Shaping a minibinder against an Ensifer DUF4180 protein

The target is a DUF4180 domain-containing protein from Ensifer, possibly just one domain of it. The site is a mostly helical surface, bordered by loops and strands, that mixes hydrophobic and charged side chains.

Target sequence: MEQLVEIGNTRVLRCADEGGLLRVAGDANDFLGDAWAHSADMLAIPVTRLGPDFLNLSTRVAGEVFQKFVNYRMKCAIVGDISGALESSKALGDFVRETNKGNALWFVHDFDALRLKLASAA

Starting binder, 67 residues: SEEEDRRFELEFYIALFRAFLRNLQKAKNEKDIAEAKFLYSLFYSFLEENGFSEEEMVEEAFEFERE

The two are predicted to dock like this:
């Protein structure tokens, strides 16, 4: 079950582990709708909600989804183990490294790591 | 505000460009170079869709490197 969690000044919608997948750019609308219904500032999306091609940057799915979140000013954290995808793509690794330095999109190993990252930013 | 919205969007696109630079710096073969070029093409595509200046984004990407 999804849950709104307030960490510092950020209202995080912790998306459920089960539910509709992010398979194409249009699927982002469901996640945005859920965030708006909870007045969330950030979506925390477990890797189990990602479609099988999501982290393959050449499909452009992730890029288009994240662009939509950015356009609507919705911060995003992808939560979970992506080591398999990282092993197959240097480009993904560099993308993750650079986005983690910013404030729009983070990749974290688990929700506790997200909690710590948000707390240290406060 | 429109300035905050633009800055939030810029941060994401700058991350794509910086990822391109890091990928290119580490490139050791043609596959690595192709992946770097792909990151750049993604960055450029999003610039055009959102009306951002390539020159502005390149300058901002170098500024973010010092942080």
């Amino acid at each position: 079950m999804e849950q709104l969690v307030e960490i510092g000044n950020t209202r995080v919608l912790r998306c459920a582990d089960e539910g509709g997948l992010l398979r194409v750019a249009g699927d982002a609308n469901d996640f945005l709708g859920d965030a708006w219904a909870h007045s969330a500032d950030m979506l925390a999306i477990p890797v189990t909600r990602l479609g099988p091609d999501f982290l393959n940057l050449s499909t452009r799915v992730a890029g288009e989804v994240f662009q939509k979140f950015v356009n609507y000013r919705m911060k995003c954290a992808i939560v979970g183990d992506i080591s398999g995808a990282l092993e197959s793509s240097k480009a993904l690794g560099d993308f993750v490294r650079e986005t983690n330095k910013g404030n729009a999109l983070w990749f974290v190993h688990d929700f506790d790591a997200l909690r710590l990252k948000l707390a240290s930013a406060a | 505000s429109e300035e905050e919205d633009r800055r939030f969007e810029l941060e994401f696109y700058i991350a794509l460009f910086r990822a391109f630079l890091r990928n290119l710096q580490k490139a050791k073969n043609e596959k690595d170079i192709a992946e770097a070029k792909f990151l750049y093409s993604l960055f450029y595509s999003f610039l055009e869709e959102n009306g951002f200046s390539e020159e502005e984004m390149v300058e901002e990407a170098f500024e973010f490197e010092r942080e």

The target's Leu57, Val70, Ala91 and Phe95 offer nonpolar surface, while Arg60, Arg73, Lys75, Lys90, Asp94 and Glu98 supply charge. All structures and binding effects here are computational predictions, with no experiments behind them. Each design is compared with the baseline, the best binder so far. Initially that is the starting sequence, which the model cannot place on the target with confidence.

The first design puts tyrosine in place of Phe8, in the binder's first helix, where no contacts can yet be assigned. It scores level with the baseline, which stays. The added hydroxyl leaves the pose uncertain.

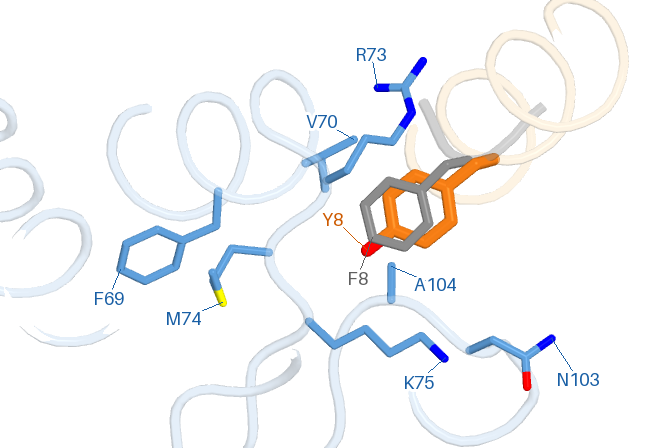
Tyrosine in place of Phe8 near the target's Val70, Arg73 and Lys75, with the old side chain gray, the new one orange and target residues blue. Dashes in these pictures mark polar contacts in a single prediction; a bond that most other predictions lack is treated as absent in the text.

Next come serine in place of Asp5 and valine in place of Ala19, in the first helix, and phenylalanine in place of Ser45, in the second. None has a known partner. The trio scores below the baseline, and with the pose still unresolved, contacts cannot say why.

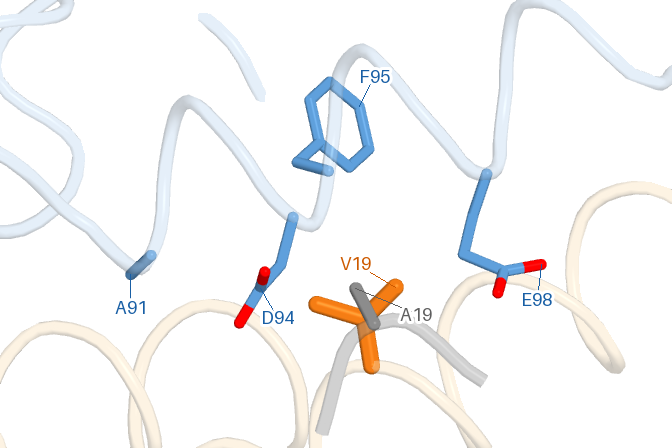
Valine in place of Ala19, with the target's Ala91, Asp94, Phe95 and Glu98.

Another design has alanine in place of Phe38, a second-helix residue likewise without assigned contacts. This is predicted to boost binding and becomes the baseline. A confident pose emerges, with Ala38 just brushing the target's Leu57, Ser58 and Arg60. Since alanine contributes so little itself, the ring probably kept the helix from settling there.

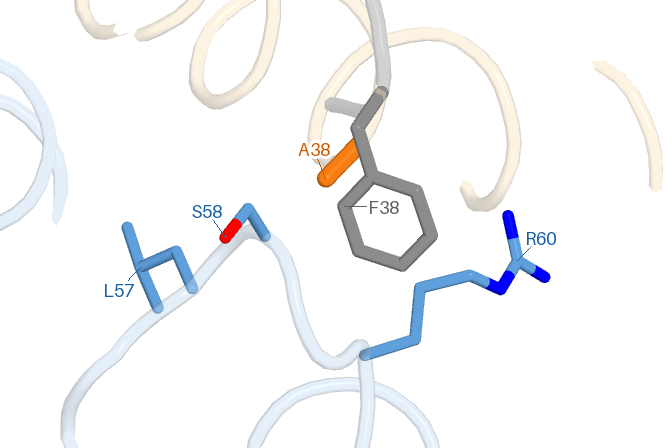
Alanine in place of Phe38 beside the target's Leu57, Ser58 and Arg60, with the old binder laid onto the new pose.

Three second-helix swaps follow: alanine in place of Asp32, phenylalanine in place of Leu39 and asparagine in place of Ser41. On the target, Asp32 pairs with Lys90, Leu39 rests against Leu57 and Phe95, and Ser41 hydrogen-bonds to Arg60. The modelled interface deteriorates sharply, and the pose becomes uncertain again. Lost charge pairing, crowding or a disrupted hydrogen bond could each be responsible.

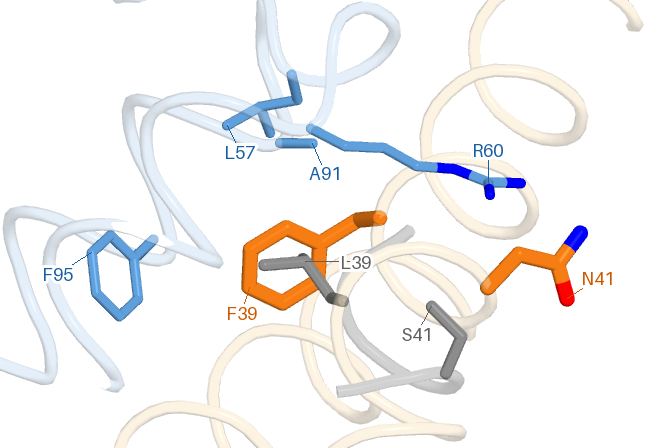
Phenylalanine in place of Leu39 and asparagine in place of Ser41, with the target's Leu57, Arg60, Ala91 and Phe95.

Glutamate in place of Asp32 lengthens the acid that pairs with the target's Lys90. The design scores below the baseline. The salt bridge survives, so the contacts offer no explanation, though a more flexible side chain may cost more to hold still.

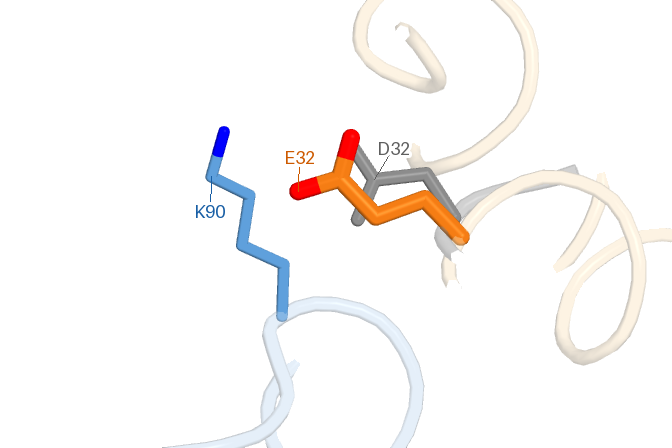
Glutamate in place of Asp32, with the target's Lys90.

One turn along comes alanine in place of Glu35, which hydrogen-bonds to the target's Ser89 and leans on Ala91. The swap is predicted to impair binding. No reliable pose remains, suggesting that this side chain helps anchor the second helix.

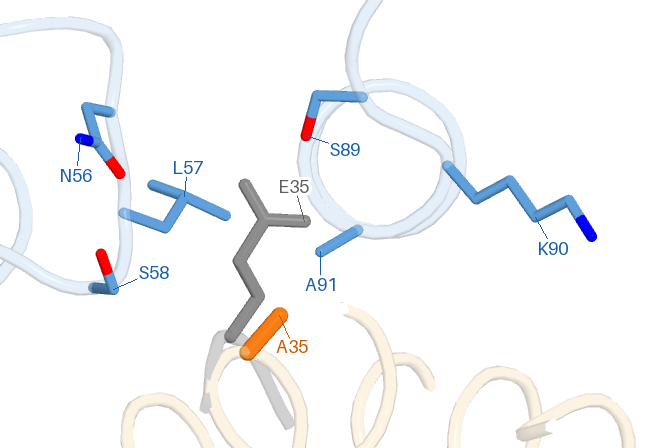
Alanine in place of Glu35, with the target's Leu57, Ser58, Ser89 and Ala91.

In the first helix, the next design has arginine in place of Lys26, which forms a salt bridge with the target's Asp94 close to the like-charged Arg97. Predicted binding is essentially unchanged, and lysine stays. Arginine keeps both relationships, so either base seems to serve, although the binder's Ala19 loses contact with Glu98 and its Asn23 loses a backbone hydrogen bond to Asp94.

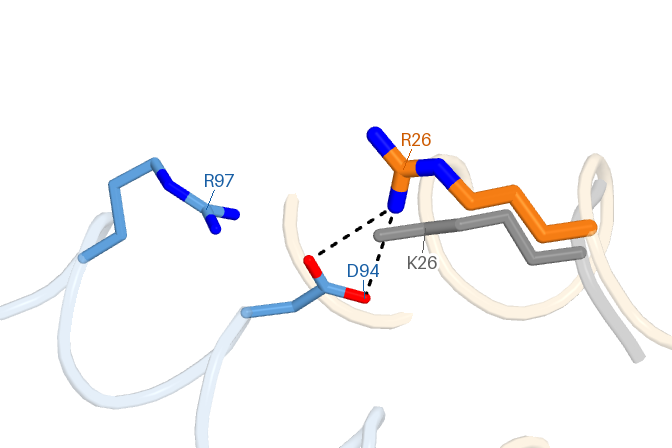
Arginine in place of Lys26, with the target's Asp94 and Arg97.

Glutamine in place of Glu35 keeps the shape of the side chain that meets the target's Ser89 and Ala91 but removes its charge. The modelled interface deteriorates. As with alanine, the pose is no longer dependable. The carboxylate itself probably matters, being a stronger hydrogen-bond acceptor than an amide.

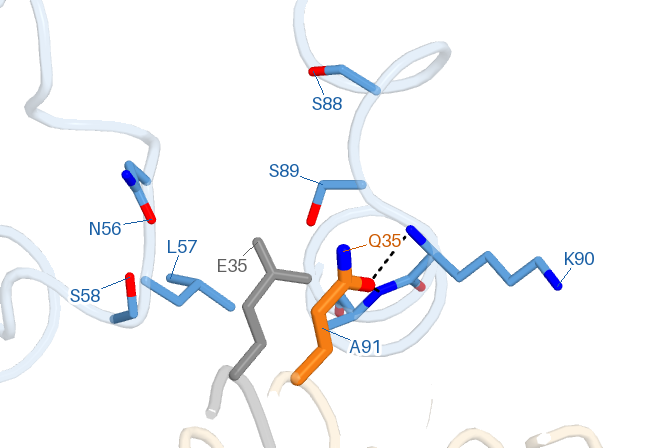
Glutamine in place of Glu35, with the target's Leu57, Ser58, Ser89 and Ala91.

The next design combines tyrosine in place of Phe8, asparagine in place of Glu11 and alanine in place of Asn23. On the target, Phe8 lies against Val70, Arg73, Lys75 and Ala104, Glu11 hydrogen-bonds to Asn103, and Asn23 touches Ala91 and makes its backbone bond to Asp94. The combination scores above the baseline and replaces it. Tyr8 extends the packing to Asn103, Asn11 has no lasting partner, and Ala23 keeps its predecessor's contacts, while the binder's Phe12 slips off Phe95. A small residue may suit the approach to Ala91, but no swap can be credited individually.

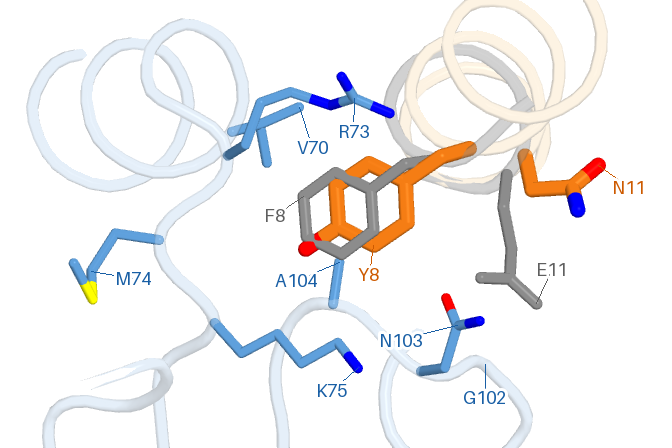
Tyrosine in place of Phe8 and asparagine in place of Glu11, with the target's Val70, Arg73, Lys75 and Asn103.

Histidine in place of Ala23 then sets a ring where a methyl group meets the target's Ala91 and the backbone bonds to Asp94. This is predicted to diminish binding greatly. His23 lies against Lys90 and Ala91, and the bond to Asp94 is gone. The binder's Ala19 leaves Glu98 and its Leu39 shifts from Phe95 to Ala91, while Phe12 regains Phe95 and Tyr8 bonds to the Lys75 backbone. The ring likely wedges apart surfaces that accommodate alanine or asparagine.

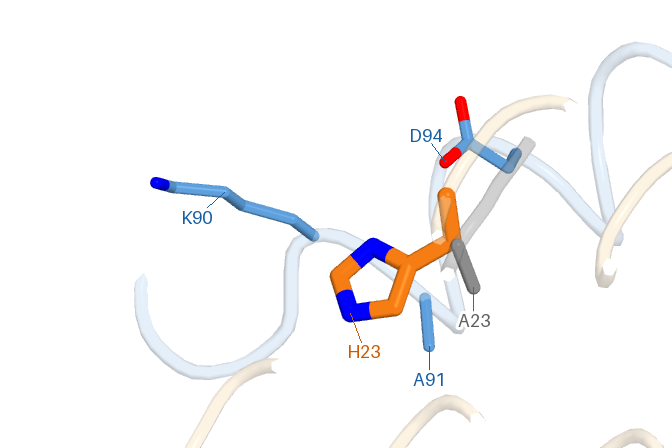
Histidine in place of Ala23, with the target's Lys90, Ala91 and Asp94.

Nearby comes alanine in place of Gln25, a first-helix residue with no persistent target contact. The design scores about the same, and the baseline stands. Alanine finds no partner either, so this position appears to lie outside the interface.

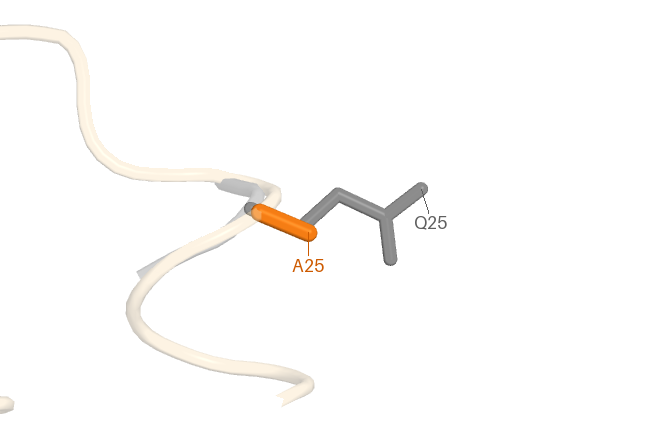
Alanine in place of Gln25, with no target residue near enough to draw.

Aspartate now goes in place of Tyr8, Glu35 and Glu49 together. On the target, Tyr8 covers Val70, Arg73, Lys75, Asn103 and Ala104, Glu35 touches Leu57 and Ala91 and bonds to Ser89, and Glu49 bonds to Gln67. The modelled interface improves, and all three swaps carry forward. Asp8 forms a salt bridge with Lys75 and a hydrogen bond to Asn103, Asp35 keeps Leu57 and Ser89, and Asp49 loses its partner. The binder's Phe12 also returns to Phe95. An acid plausibly suits the basic patch facing position 8, though its share of the gain is not isolated.

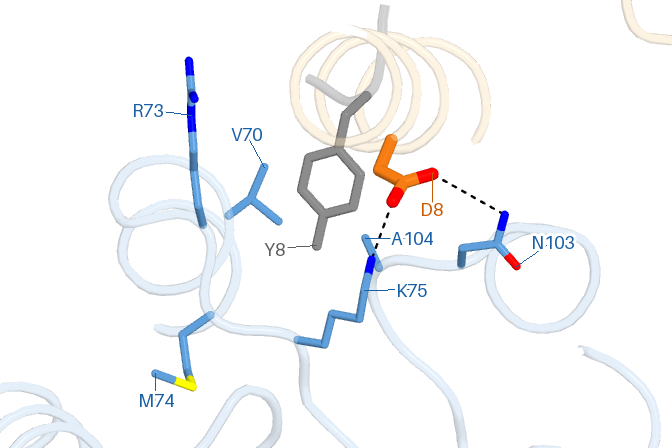
Aspartate in place of Tyr8, with the target's Val70, Arg73, Lys75 and Asn103.

Valine in place of Leu16 shortens a first-helix side chain that rests on the target's Phe95. This design scores far above the baseline and takes over. Val16 still meets Phe95, while in the second helix Ala38 now packs against the target's Arg60 and Ser45 hydrogen-bonds to Gln67. Less bulk in the middle probably lets both helices seat more closely.

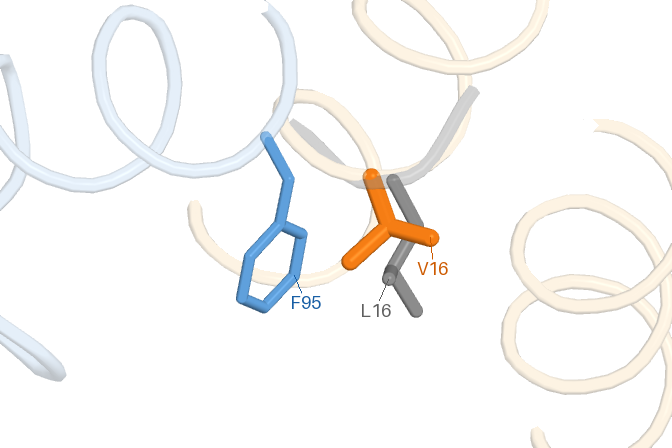
Valine in place of Leu16, with the target's Phe95.

The following design has tyrosine in place of Asp8, glycine in place of Ala34 and asparagine in place of Ser45. On the target, Asp8 holds Lys75 and Asn103, Ala34 grazes Ser58, and Ser45 bonds to Gln67. Together the swaps are predicted to impair binding. Tyr8 trades polar bonds for packing, Gly34 makes no stable contact, and Asn45 only skims Gln67. The binder's Arg22 and Lys26 gain packing, but its Tyr13 loses a hydrogen bond to Asn71, Val16 leaves Phe95 and Asp35 leaves Leu57. Lost polar bonds or a glycine-loosened helix could account for this.

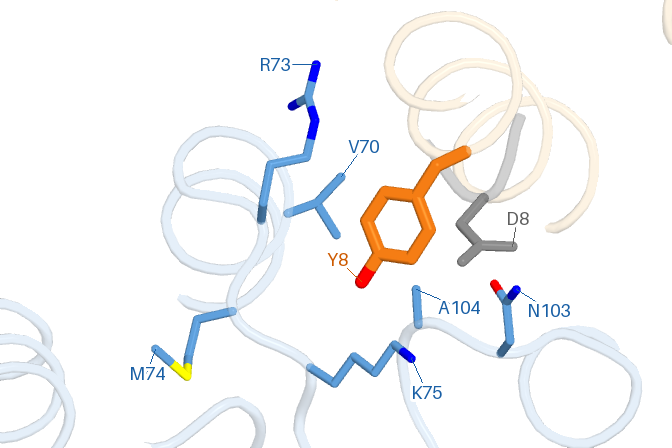
Tyrosine in place of Asp8, with the target's Arg73, Lys75, Asn103 and Ala104.

Tyrosine in place of Asp8, the partner of the target's Lys75 and Asn103, is next combined with lysine in place of Arg22 and serine in place of Lys26. Arg22 pairs with the target's Glu98, and Lys26 with Asp94. The result scores below the baseline. Lys22 preserves its salt bridge, but Tyr8 and Ser26 cannot. The binder's Asp5 gains a bridge to Arg73, while Asp32 loses Lys90, and Tyr13 and Val16 again lose their partners. The net loss of charge pairing is a likely cause.

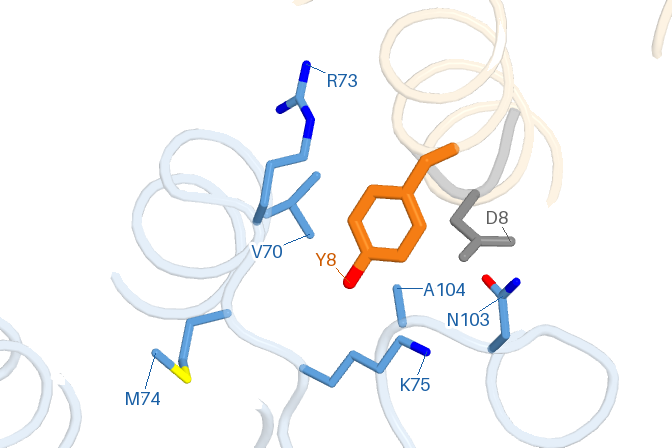
Tyrosine in place of Asp8, with the target's Val70, Arg73, Lys75 and Asn103.

Another combination sets tyrosine in place of Asp8, asparagine in place of Ser45 and valine in place of Phe46. Asp8 and Ser45 make the polar bonds just described, and Phe46 scarcely reaches the target's Gln67. Here the modelled interface deteriorates. Tyr8 packs broadly, while Asn45 and Val46 merely graze Gln67. The binder's Asp5 again finds Arg73, but Tyr13, Ala15 and Val16 lose Asn71, Thr99 and Phe95, respectively. Tyrosine is the common thread in these setbacks, which suggests a preference for aspartate, though it never returns alone.

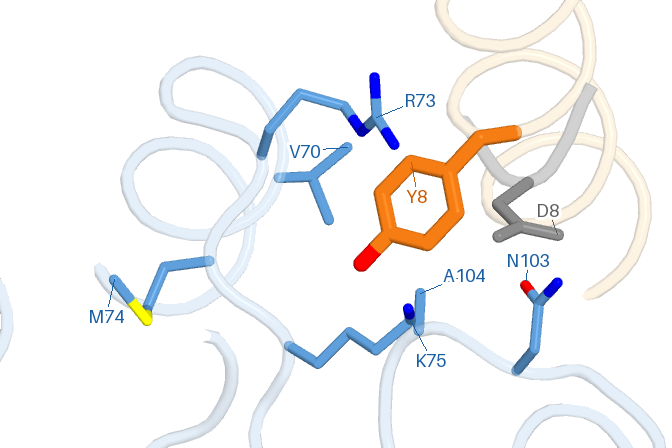
Tyrosine in place of Asp8, with the target's Val70, Lys75, Asn103 and Ala104.

Aspartate in place of Glu9 shortens a first-helix acid that lies across the target's Val70 and pairs with Arg73. The swap is predicted to diminish binding. Asp9 keeps the salt bridge but loses Val70, and the binder's Asp8, Tyr13 and Val16 lose their links to Lys75, Asn71 and Phe95. Glutamate's extra methylene probably supplies packing and lets it reach Arg73 without displacing the helix.

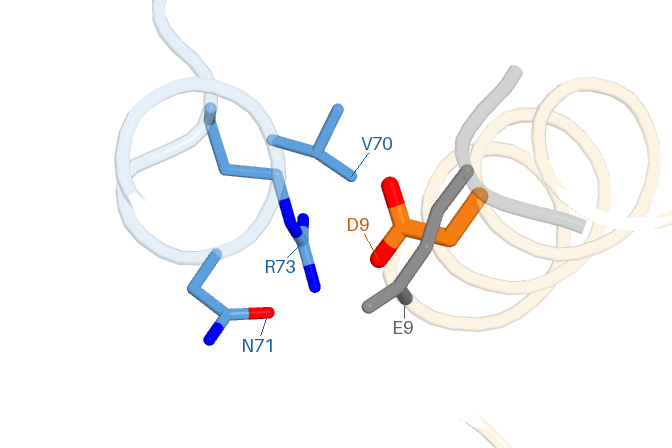
Aspartate in place of Glu9, with the target's Val70, Asn71 and Arg73.

The best design overall is the one that introduces Val16, and it also carries Asp8, Asn11, Ala23, Asp35, Ala38 and Asp49. It scores far above the start and has a confidently predicted interface.

Final binder: SEEEDRRDELNFYIAVFRAFLRALQKAKNEKDIADAKALYSLFYSFLEDNGFSEEEMVEEAFEFERE

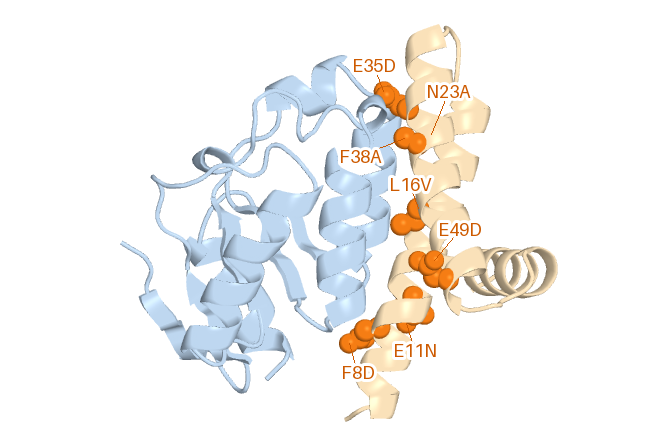
The final complex, with the target pale blue, the binder pale orange and side chains that differ from the start as orange spheres.

The predictions favor two helices fitted closely around the target's Phe95, with the binder's Phe12, Val16, Ala19 and Leu39 forming the nonpolar center and Leu42 lying against the target's Gly63 and Gln67. Modest size matters: single swaps support valine over leucine at 16, alanine over phenylalanine at 38, and alanine over histidine at 23.

Around that center, the modelled interface favors complementary charge. Binder acids at 8, 9 and 32 meet the target's Lys75, Arg73 and Lys90, with glutamate preferred at 9, aspartate at 32 and, less certainly, aspartate at 8. An acid at 35 bonds to Ser89. The binder's Arg18 and Arg22 pair with Glu98, and either lysine or arginine at 26 pairs with Asp94. Its Tyr13, Ser41 and Ser45 add hydrogen bonds to Asn71, Arg60 and Gln67, though their individual worth is untested. The predictions argue against bulk at 16, 23 or 38, against neutralizing 35, and against assuming that aspartate and glutamate are interchangeable.